# Reading the interface between a minibinder and a flavin reductase family protein

The starting design is a helical minibinder of 77 residues, set against a flavin reductase family protein from the Terrabacteria group. All structures and binding effects here are predicted by computation rather than measured.

Target sequence: MALREISTKELTLNPFEKIGEGWMLITAGDESRFNTMTASWGALGVIWGAPTATCYIRKSRFTKEFVDASERFTLSFYDDSRHRTLAYLGAVSGRDEDKVAKAGLTPHFVDGTTTFEEAALTLVCRKVGATLLSPETFVDPTIDEKCYGDQDYHDYHTMYLGAIERVLVRA

Starting binder sequence: VSEDDLFKGYSDEQLREIARDNTDRELMEIVKYAFVGDLSEEGREAAAEFGRRVARYSGNREAIVEVLEEVLAALEN

Folding the sequences together gives this model.
């Protein structure tokens, strides 16, 4: 399947449905080595006058190493028929298993980062910011216990800010 | 490998790893959404077996089993 580029002005989507219900893959790395994970947290907006996406990665996730080491990452979105694939990719680590091949996804390398041919929509993001979400961040003090209190070491998320450089859709 | 086979054929060692690498809340979501899509009866049984088995290794087996039972009941009606 071919990917075609559109502008961010051509996007018509509801991020609460697209991200929260449809989920996405966060992917980083290149042809030599890449990793991906499923995510249901994110935002789309305008920051510093430019189209921007956010994504959130717990410190324990293998993909975090790839995003931290990379200039770019992708956020990719899939048809509802692939939601079981996303559940699988969220369950397993890429460290000891070729989960991408098992999931039936075909890597597509672009701009020194990775997406997949099966994606209905891909946002190619340049990482422009990262900040740890921790007790110092939480103005509402109940967040720490509610969201992180059931883990021995409080597996906090890092928020990544990505300037959206390209929007790819399945032709 | 087929999407229909995603939740089949795990060893107990693989299931321990999955339970270790995901929080109980994440496992509940994974189990719930293993049933999403156009599933055959065989695919539903594989997803159910995955949920029952991974729950054995989770920190909150009862919560995961409860989610599984709710999904199965909904699918019957």
């Amino acid at each position: 399947m071919a990917l075609r580029e559109i502008s961010t002005k051509e996007l018509t989507l509801n991020p609460f449905e697209k991200i929260g219900e449809g989920w996405m893959l966060i992917t980083a790395g290149d042809e030599s080595r890449f990793n991906t994970m499923t995510a249901s947290w994110g935002a789309l907006g305008v920051i510093w006058g430019a189209p921007t996406a956010t994504c959130y990665i717990r410190k324990s996730r293998f993909t975090k190493e790839f995003v931290d080491a990379s200039e770019r990452f992708t956020l990719s979105f899939y048809d509802d028929s692939r939601h079981r694939t996303l559940a699988y990719l969220g369950a397993v680590s890429g460290r000891d298993e070729d989960k991408v091949a098992k999931a039936g996804l075909t890597p597509h390398f672009v701009d020194g980062t990775t997406t997949f041919e099966e994606a209905a929509l891909t946002l190619v993001c340049r990482k422009v910011g990262a900040t740890l979400l921790s007790p110092e961040t939480f103005v509402d003090p109940t967040i720490d216990e509610k969201c992180y209190g059931d883990q021995d070491y409080h597996d906090y998320h890092t928020m990544y800010l990505g300037a959206i450089e390209r929007v790819l859709v399945r032709a | 490998v087929s999407e229909d086979d995603l939740f089949k054929g795990y060893s107990d060692e693989q299931l321990r790893e999955i339970a270790r690498d995901n929080t109980d809340r994440e496992l509940m979501e994974i189990v719930k959404y293993a049933f999403v899509g156009d599933l055959s009866e065989e695919g539903r049984e594989a997803a159910a077996e995955f949920g029952r088995r991974v729950a054995r290794y989770s920190g909150n087996r009862e919560a995961i089993v409860e989610v599984l039972e709710e999904v199965l009941a909904a699918l019957e009606n």

The binder sits mainly on the target stretch from H83 to V92. Its opening loop lays L6 and F7 against target Y88, and I18 in helix 1 rests on target A91 and V92. From helix 2, E26 forms salt bridges with target R58 and R61, I30 meets target A91, Y33 lies against target W23 and H83, and the A34 backbone hydrogen-bonds to target R84.

Each round makes its substitutions in the binder, starting from the best design so far.

## 1. I18L

I18L is predicted to hurt binding and is not kept. Binder I18 rests on target A91 and V92, whereas the leucine variant cannot be placed reliably. Since the two side chains are equal in size, the position of the branch probably matters.

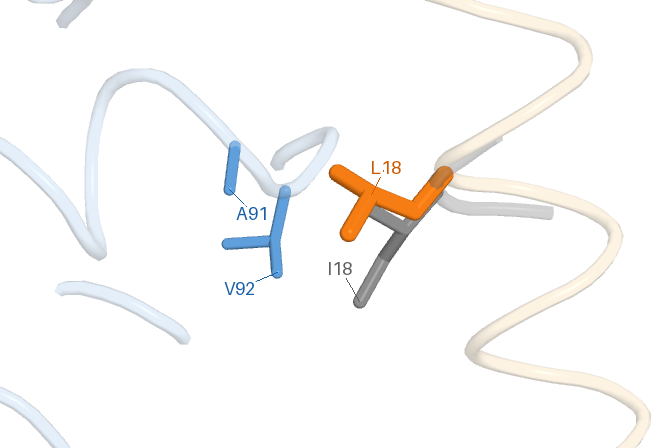
I18L overlaid on the earlier pose near target A91 and V92, with the old side chain gray, the new one orange and target residues blue. In every panel, a dashed line is a polar contact in that particular model; the description keeps to bonds found in a majority of the models.

## 2. Y10F

The binder bearing Y10F is predicted to stick better than the starting design. In the opening loop, Y10 only grazes target Y88 and K102, while F10 settles against target Y88 and V92. Losing the hydroxyl probably suits the ring to this nonpolar patch. Y10F is carried forward.

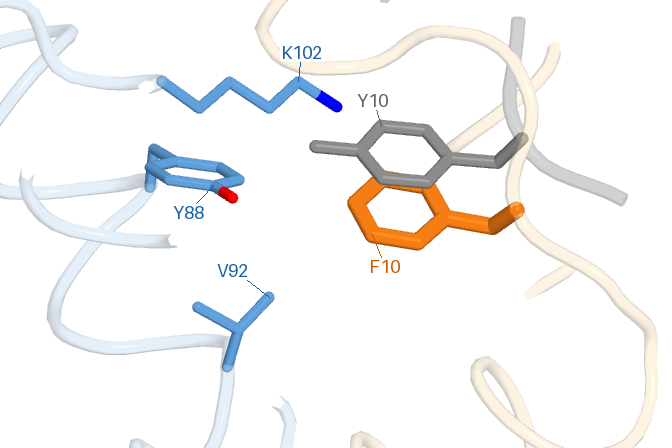
Y10F with target Y88, V92 and K102.

## 3. A34R

With A34R, much predicted affinity is lost, so alanine stays. Binder A34 in helix 2 hydrogen-bonds to target R84 through its backbone, and the variant has no dependable placement. A long, positive side chain may crowd this close approach and repel R84.

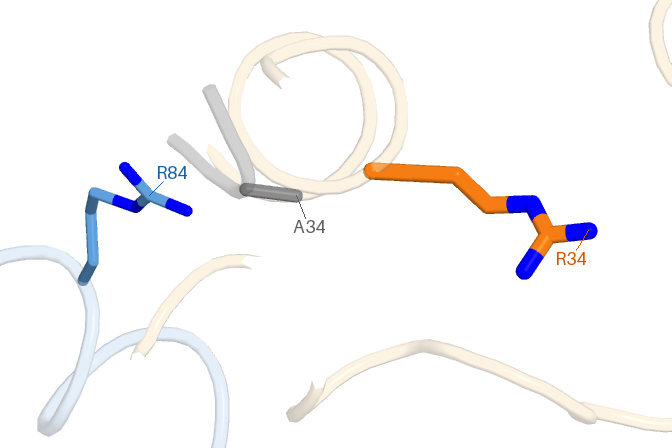
A34R beside target R84.

## 4. T23S

T23S neither helps nor hurts modelled binding and is not adopted. Binder T23, in the loop before helix 2, leans on target Q151, whereas serine only brushes target R58, D150 and Q151. Binder V36 gains packing against target H83, which may offset the loss.

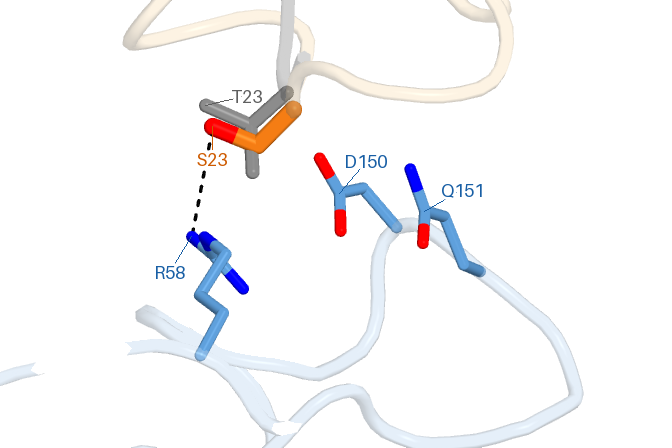
T23S with target R58, D150 and Q151.

## 5. N22T and V36L

The binder bearing N22T and V36L is expected to stick far worse than the best design so far, and both are dropped. Beforehand, loop residue N22 hydrogen-bonds to target R61, and V36, in the loop after helix 2, lightly touches target D80, H83 and R84. The variant's position is uncertain, and neither substitution can be blamed alone.

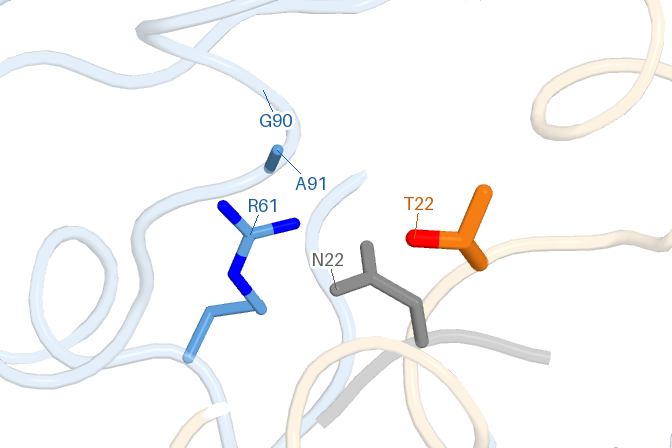
N22T with target R61, G90 and A91.

## 6. L6F

As a result of L6F, predicted affinity is lost, and leucine stays. In the opening loop, L6 fits against target R84, Y88 and K102. Phenylalanine keeps R84 and Y88 but trades K102 for target T85 and A103, suggesting that the larger ring sits in a less suitable position.

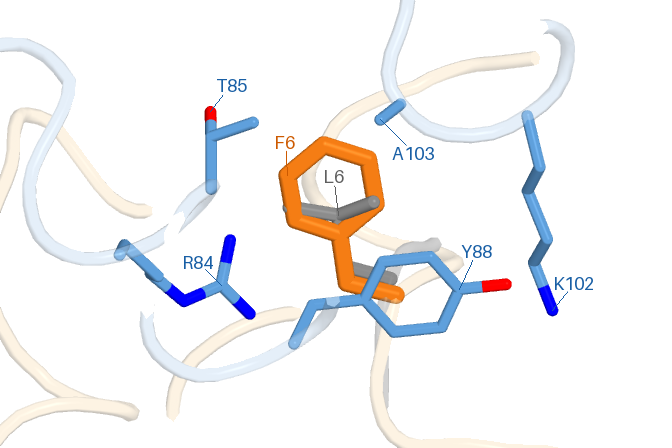
L6F among target R84, T85, Y88, K102 and A103.

## 7. L39E

L39E helps computed binding and is carried forward. Binder L39, in the loop after helix 2, lies against target R84, while glutamate makes no lasting target contact. Elsewhere, binder D5 and D38 gain salt bridges to R84, and binder E3 loses its backbone hydrogen bond to it. The benefit seems indirect, perhaps arising as acidic groups rearrange around the arginine.

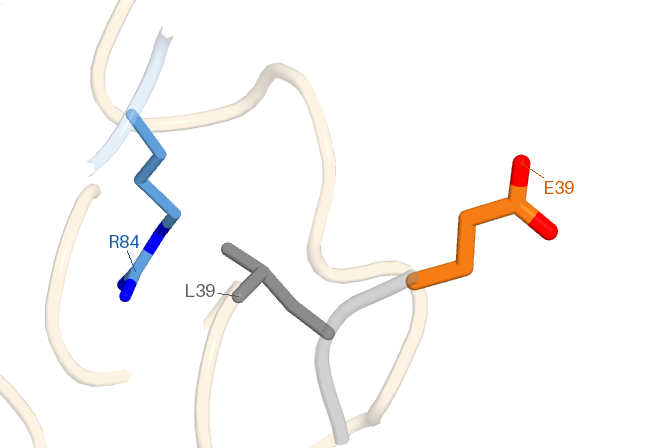
L39E beside target R84.

## 8. E29F

The binder bearing E29F is predicted to stick worse than the best design so far and is set aside. Binder E29 in helix 2 rests against target W23, which phenylalanine hardly reaches. Aromatic rings can pair well, but this rigid one apparently lacks the geometry to do so.

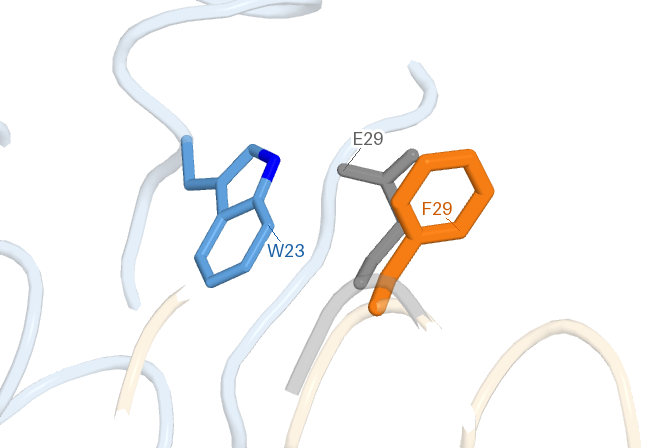
E29F beside target W23.

## 9. D21Q and A34D

With D21Q and A34D, a great deal of predicted affinity is lost, and neither is kept. At the end of helix 1, position 21 retains its backbone hydrogen bond to target R61 but switches another from target S93 to D96. Binder D34 adds a salt bridge to target R84, while binder D5, D38 and G43 each lose a contact with that residue. The new aspartate may compete for R84, although the two substitutions cannot be separated.

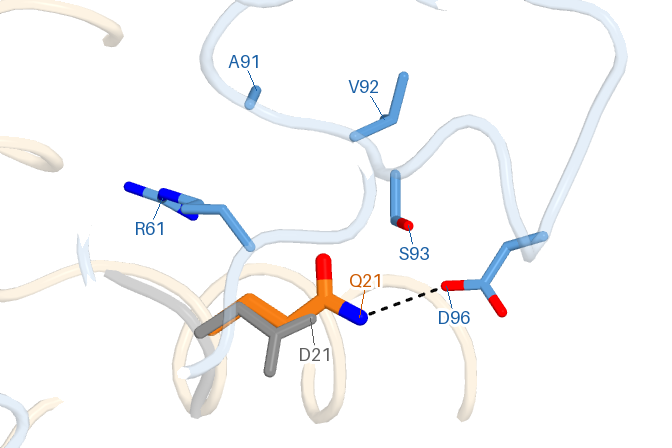
D21Q with target R61, A91, V92, S93 and D96.

## 10. R20A and D21P

Together, R20A and D21P severely hurt predicted binding and are discarded. Binder R20 has no persistent target partner, whereas D21 hydrogen-bonds to target R61 and S93. The variant yields no trustworthy arrangement. Proline may distort the end of helix 1, but a contribution from R20A cannot be excluded.

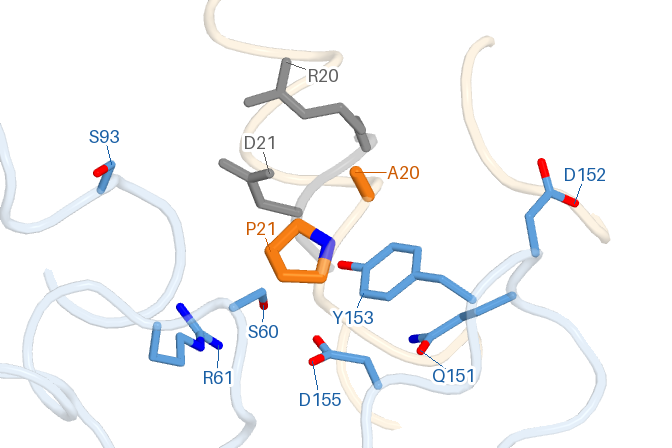
R20A and D21P with target S60, R61, S93, Q151, D152, Y153 and D155.

## 11. E26N

The binder bearing E26N is modelled as sticking worse than the best design so far, so glutamate stays. From helix 2, E26 forms salt bridges with target R58 and R61. Asparagine, shorter and neutral, holds neither, which probably explains the decline.

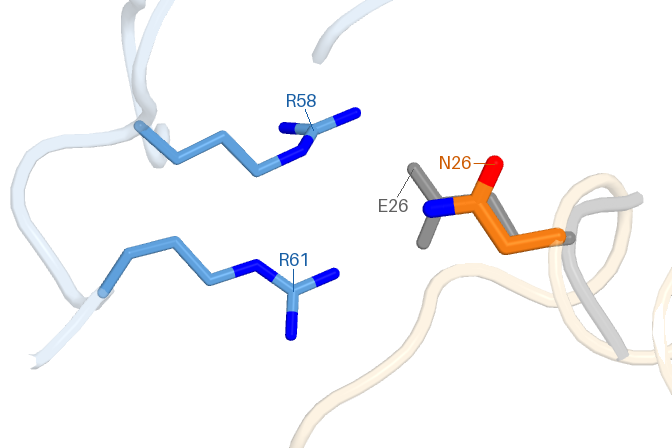
E26N with target R58 and R61.

## 12. E29I

As a result of E29I, predicted affinity is neither gained nor lost, and the substitution is not adopted. Isoleucine preserves the packing against target W23, and binder L6 gains a backbone hydrogen bond to target K102. Read alongside E29F, this suggests that fitting against W23 matters more than charge here.

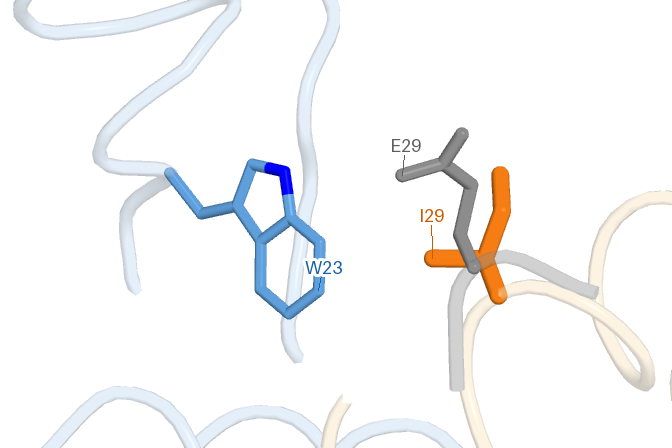
E29I beside target W23.

## 13. A34K

A34K greatly hurts modelled binding and is rejected. Where the alanine backbone bonds to target R84, the lysine variant cannot be positioned with confidence. As with arginine, length is a likely problem, possibly compounded by positive charge.

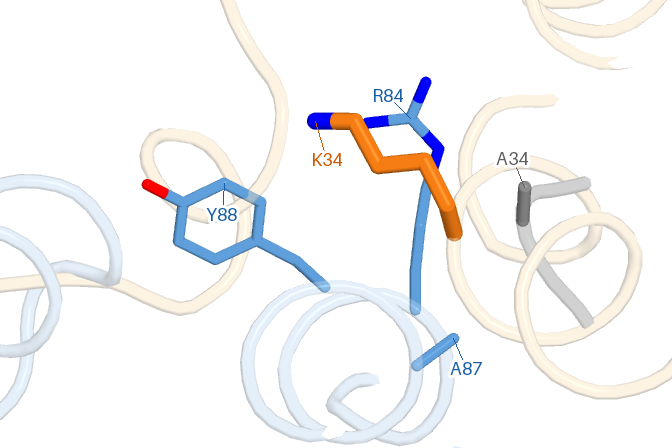
A34K overlaid on the earlier pose, with target R84, A87 and Y88.

## 14. D5R

The binder bearing D5R is predicted to stick far worse than the best design so far, and aspartate stays. In the opening loop, D5 forms a salt bridge with target R84, whereas arginine merely skims target K102. Binder G43 also loses its backbone hydrogen bond to R84, so the charge reversal appears to unsettle the surrounding network.

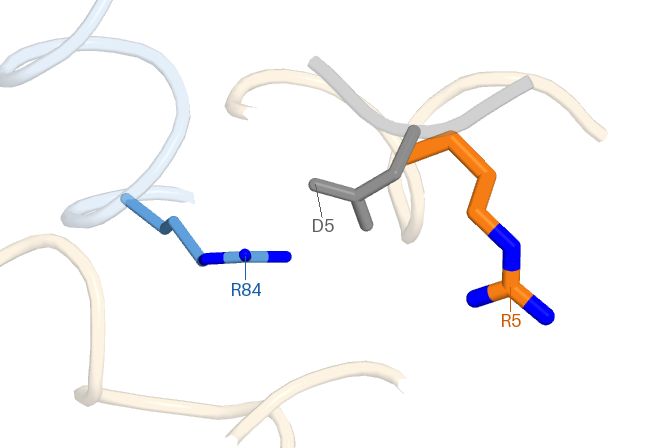
D5R with target R84.

## 15. F7G

With F7G, computed affinity falls sharply, so phenylalanine is retained. Binder F7 reaches from the opening loop to cover target R84, A87 and Y88, and no reliable placement emerges without it. Glycine probably both empties this patch and loosens the loop.

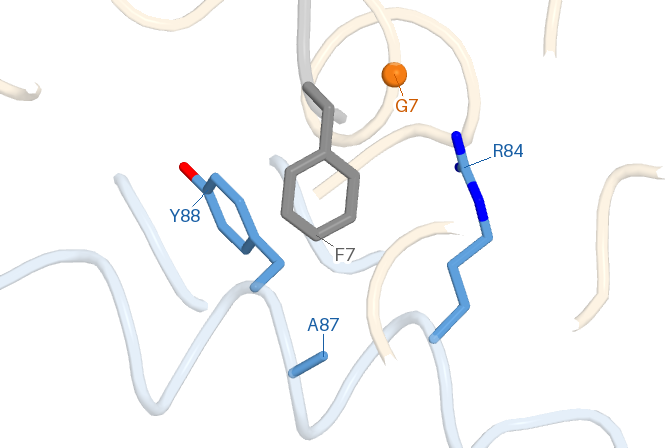
F7G overlaid on the earlier pose, with target R84, A87 and Y88.

## 16. D21R

D21R helps predicted binding and is carried forward. Arginine keeps the backbone hydrogen bond to target R61 and gives up the bond to target S93. It now lies along target R61, A91, V92 and S93, and hydrogen-bonds to the backbone of target G90 and A91. This added reach seems to outweigh the like charge of nearby R61.

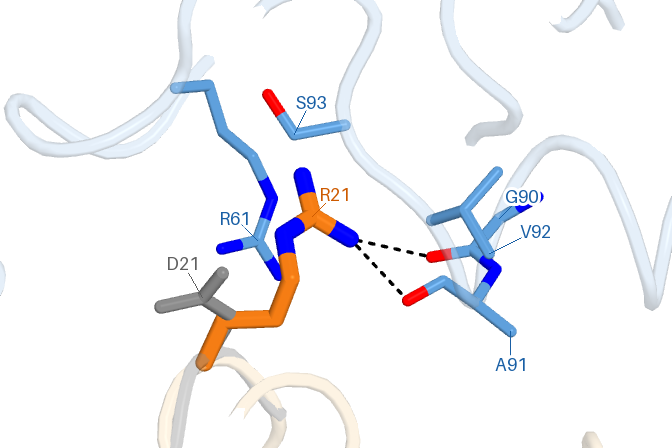
D21R with target R61, G90, A91, V92 and S93.

## 17. D24T and G59R

The binder bearing D24T and G59R is expected to stick better than the best design so far, and both are kept. At the start of helix 2, threonine replaces a negative charge near target D150 with hydrogen bonding to it. Loop position 59, previously without a stable partner, now meets D150 through packing, a salt bridge and a hydrogen bond to that residue's backbone. Binder N22 loses its bond to target R61. Both substitutions suit an acidic partner, but their shares of the gain are unknown.

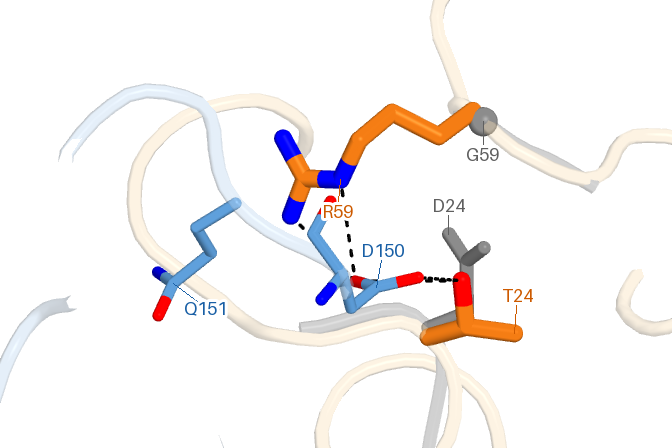
D24T and G59R with target D150 and Q151.

## 18. A34W

As a result of A34W, much predicted affinity is lost, and alanine remains. Tryptophan presses against target R84, A87 and Y88, and binder E3 gains a salt bridge to R84. However, the backbone hydrogen bonds from binder positions 34, 36 and 43 to R84 disappear. The bulky ring probably displaces interactions worth more than those it adds.

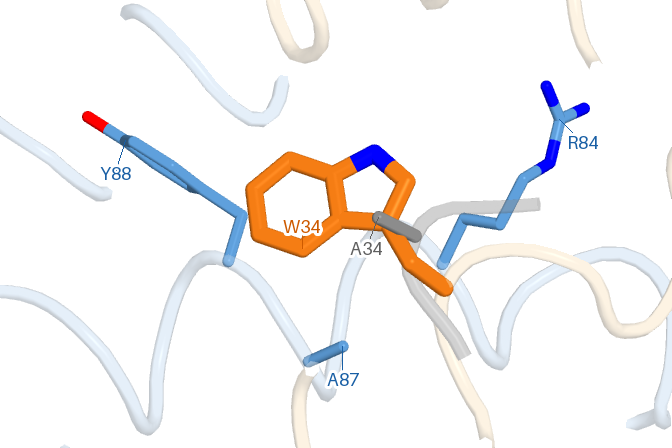
A34W with target R84, A87 and Y88.

## What this target wants from a binder

The best design overall carries Y10F, D21R, D24T, L39E and G59R. It is predicted to bind far better than the start, and its interface is modelled with confidence.

Final binder sequence: VSEDDLFKGFSDEQLREIARRNTTRELMEIVKYAFVGDESEEGREAAAEFGRRVARYSRNREAIVEVLEEVLAALEN

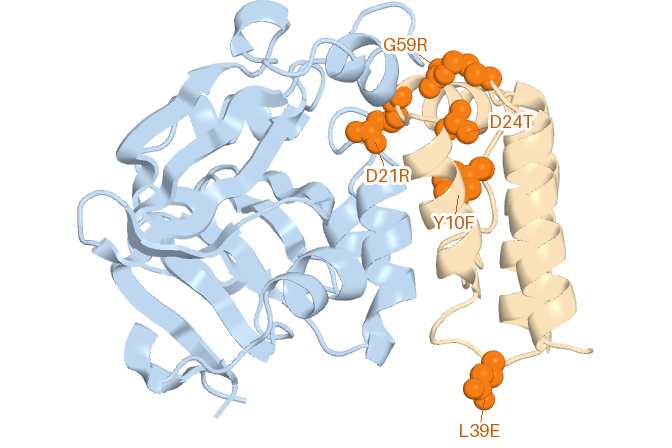
The final complex, with the target pale blue, the binder pale orange and side chains that differ from the start as orange spheres.

The predictions favor closely fitted nonpolar side chains over target Y88, A91 and V92: leucine at binder position 6, phenylalanine at 7 and 10, and isoleucine at 18. Against target W23, either glutamate or isoleucine serves at position 29.

They also favor acidic partners for the target's arginines, with binder D5 and D38 at R84 and binder E26 at R58 and R61. Glutamate is preferred to leucine at 39, apparently indirectly. Arginine suits position 21, where it reaches the target backbone, and binder T24 and R59 are favored as a pair around target D150.

Position 34 is best left as alanine, since every design with a larger residue there fares far worse in the predictions. Other changes to avoid are reversing the charge at 5, removing the ring at 7, swapping in leucine at 18 or asparagine at 26, and introducing phenylalanine at 6 or 29.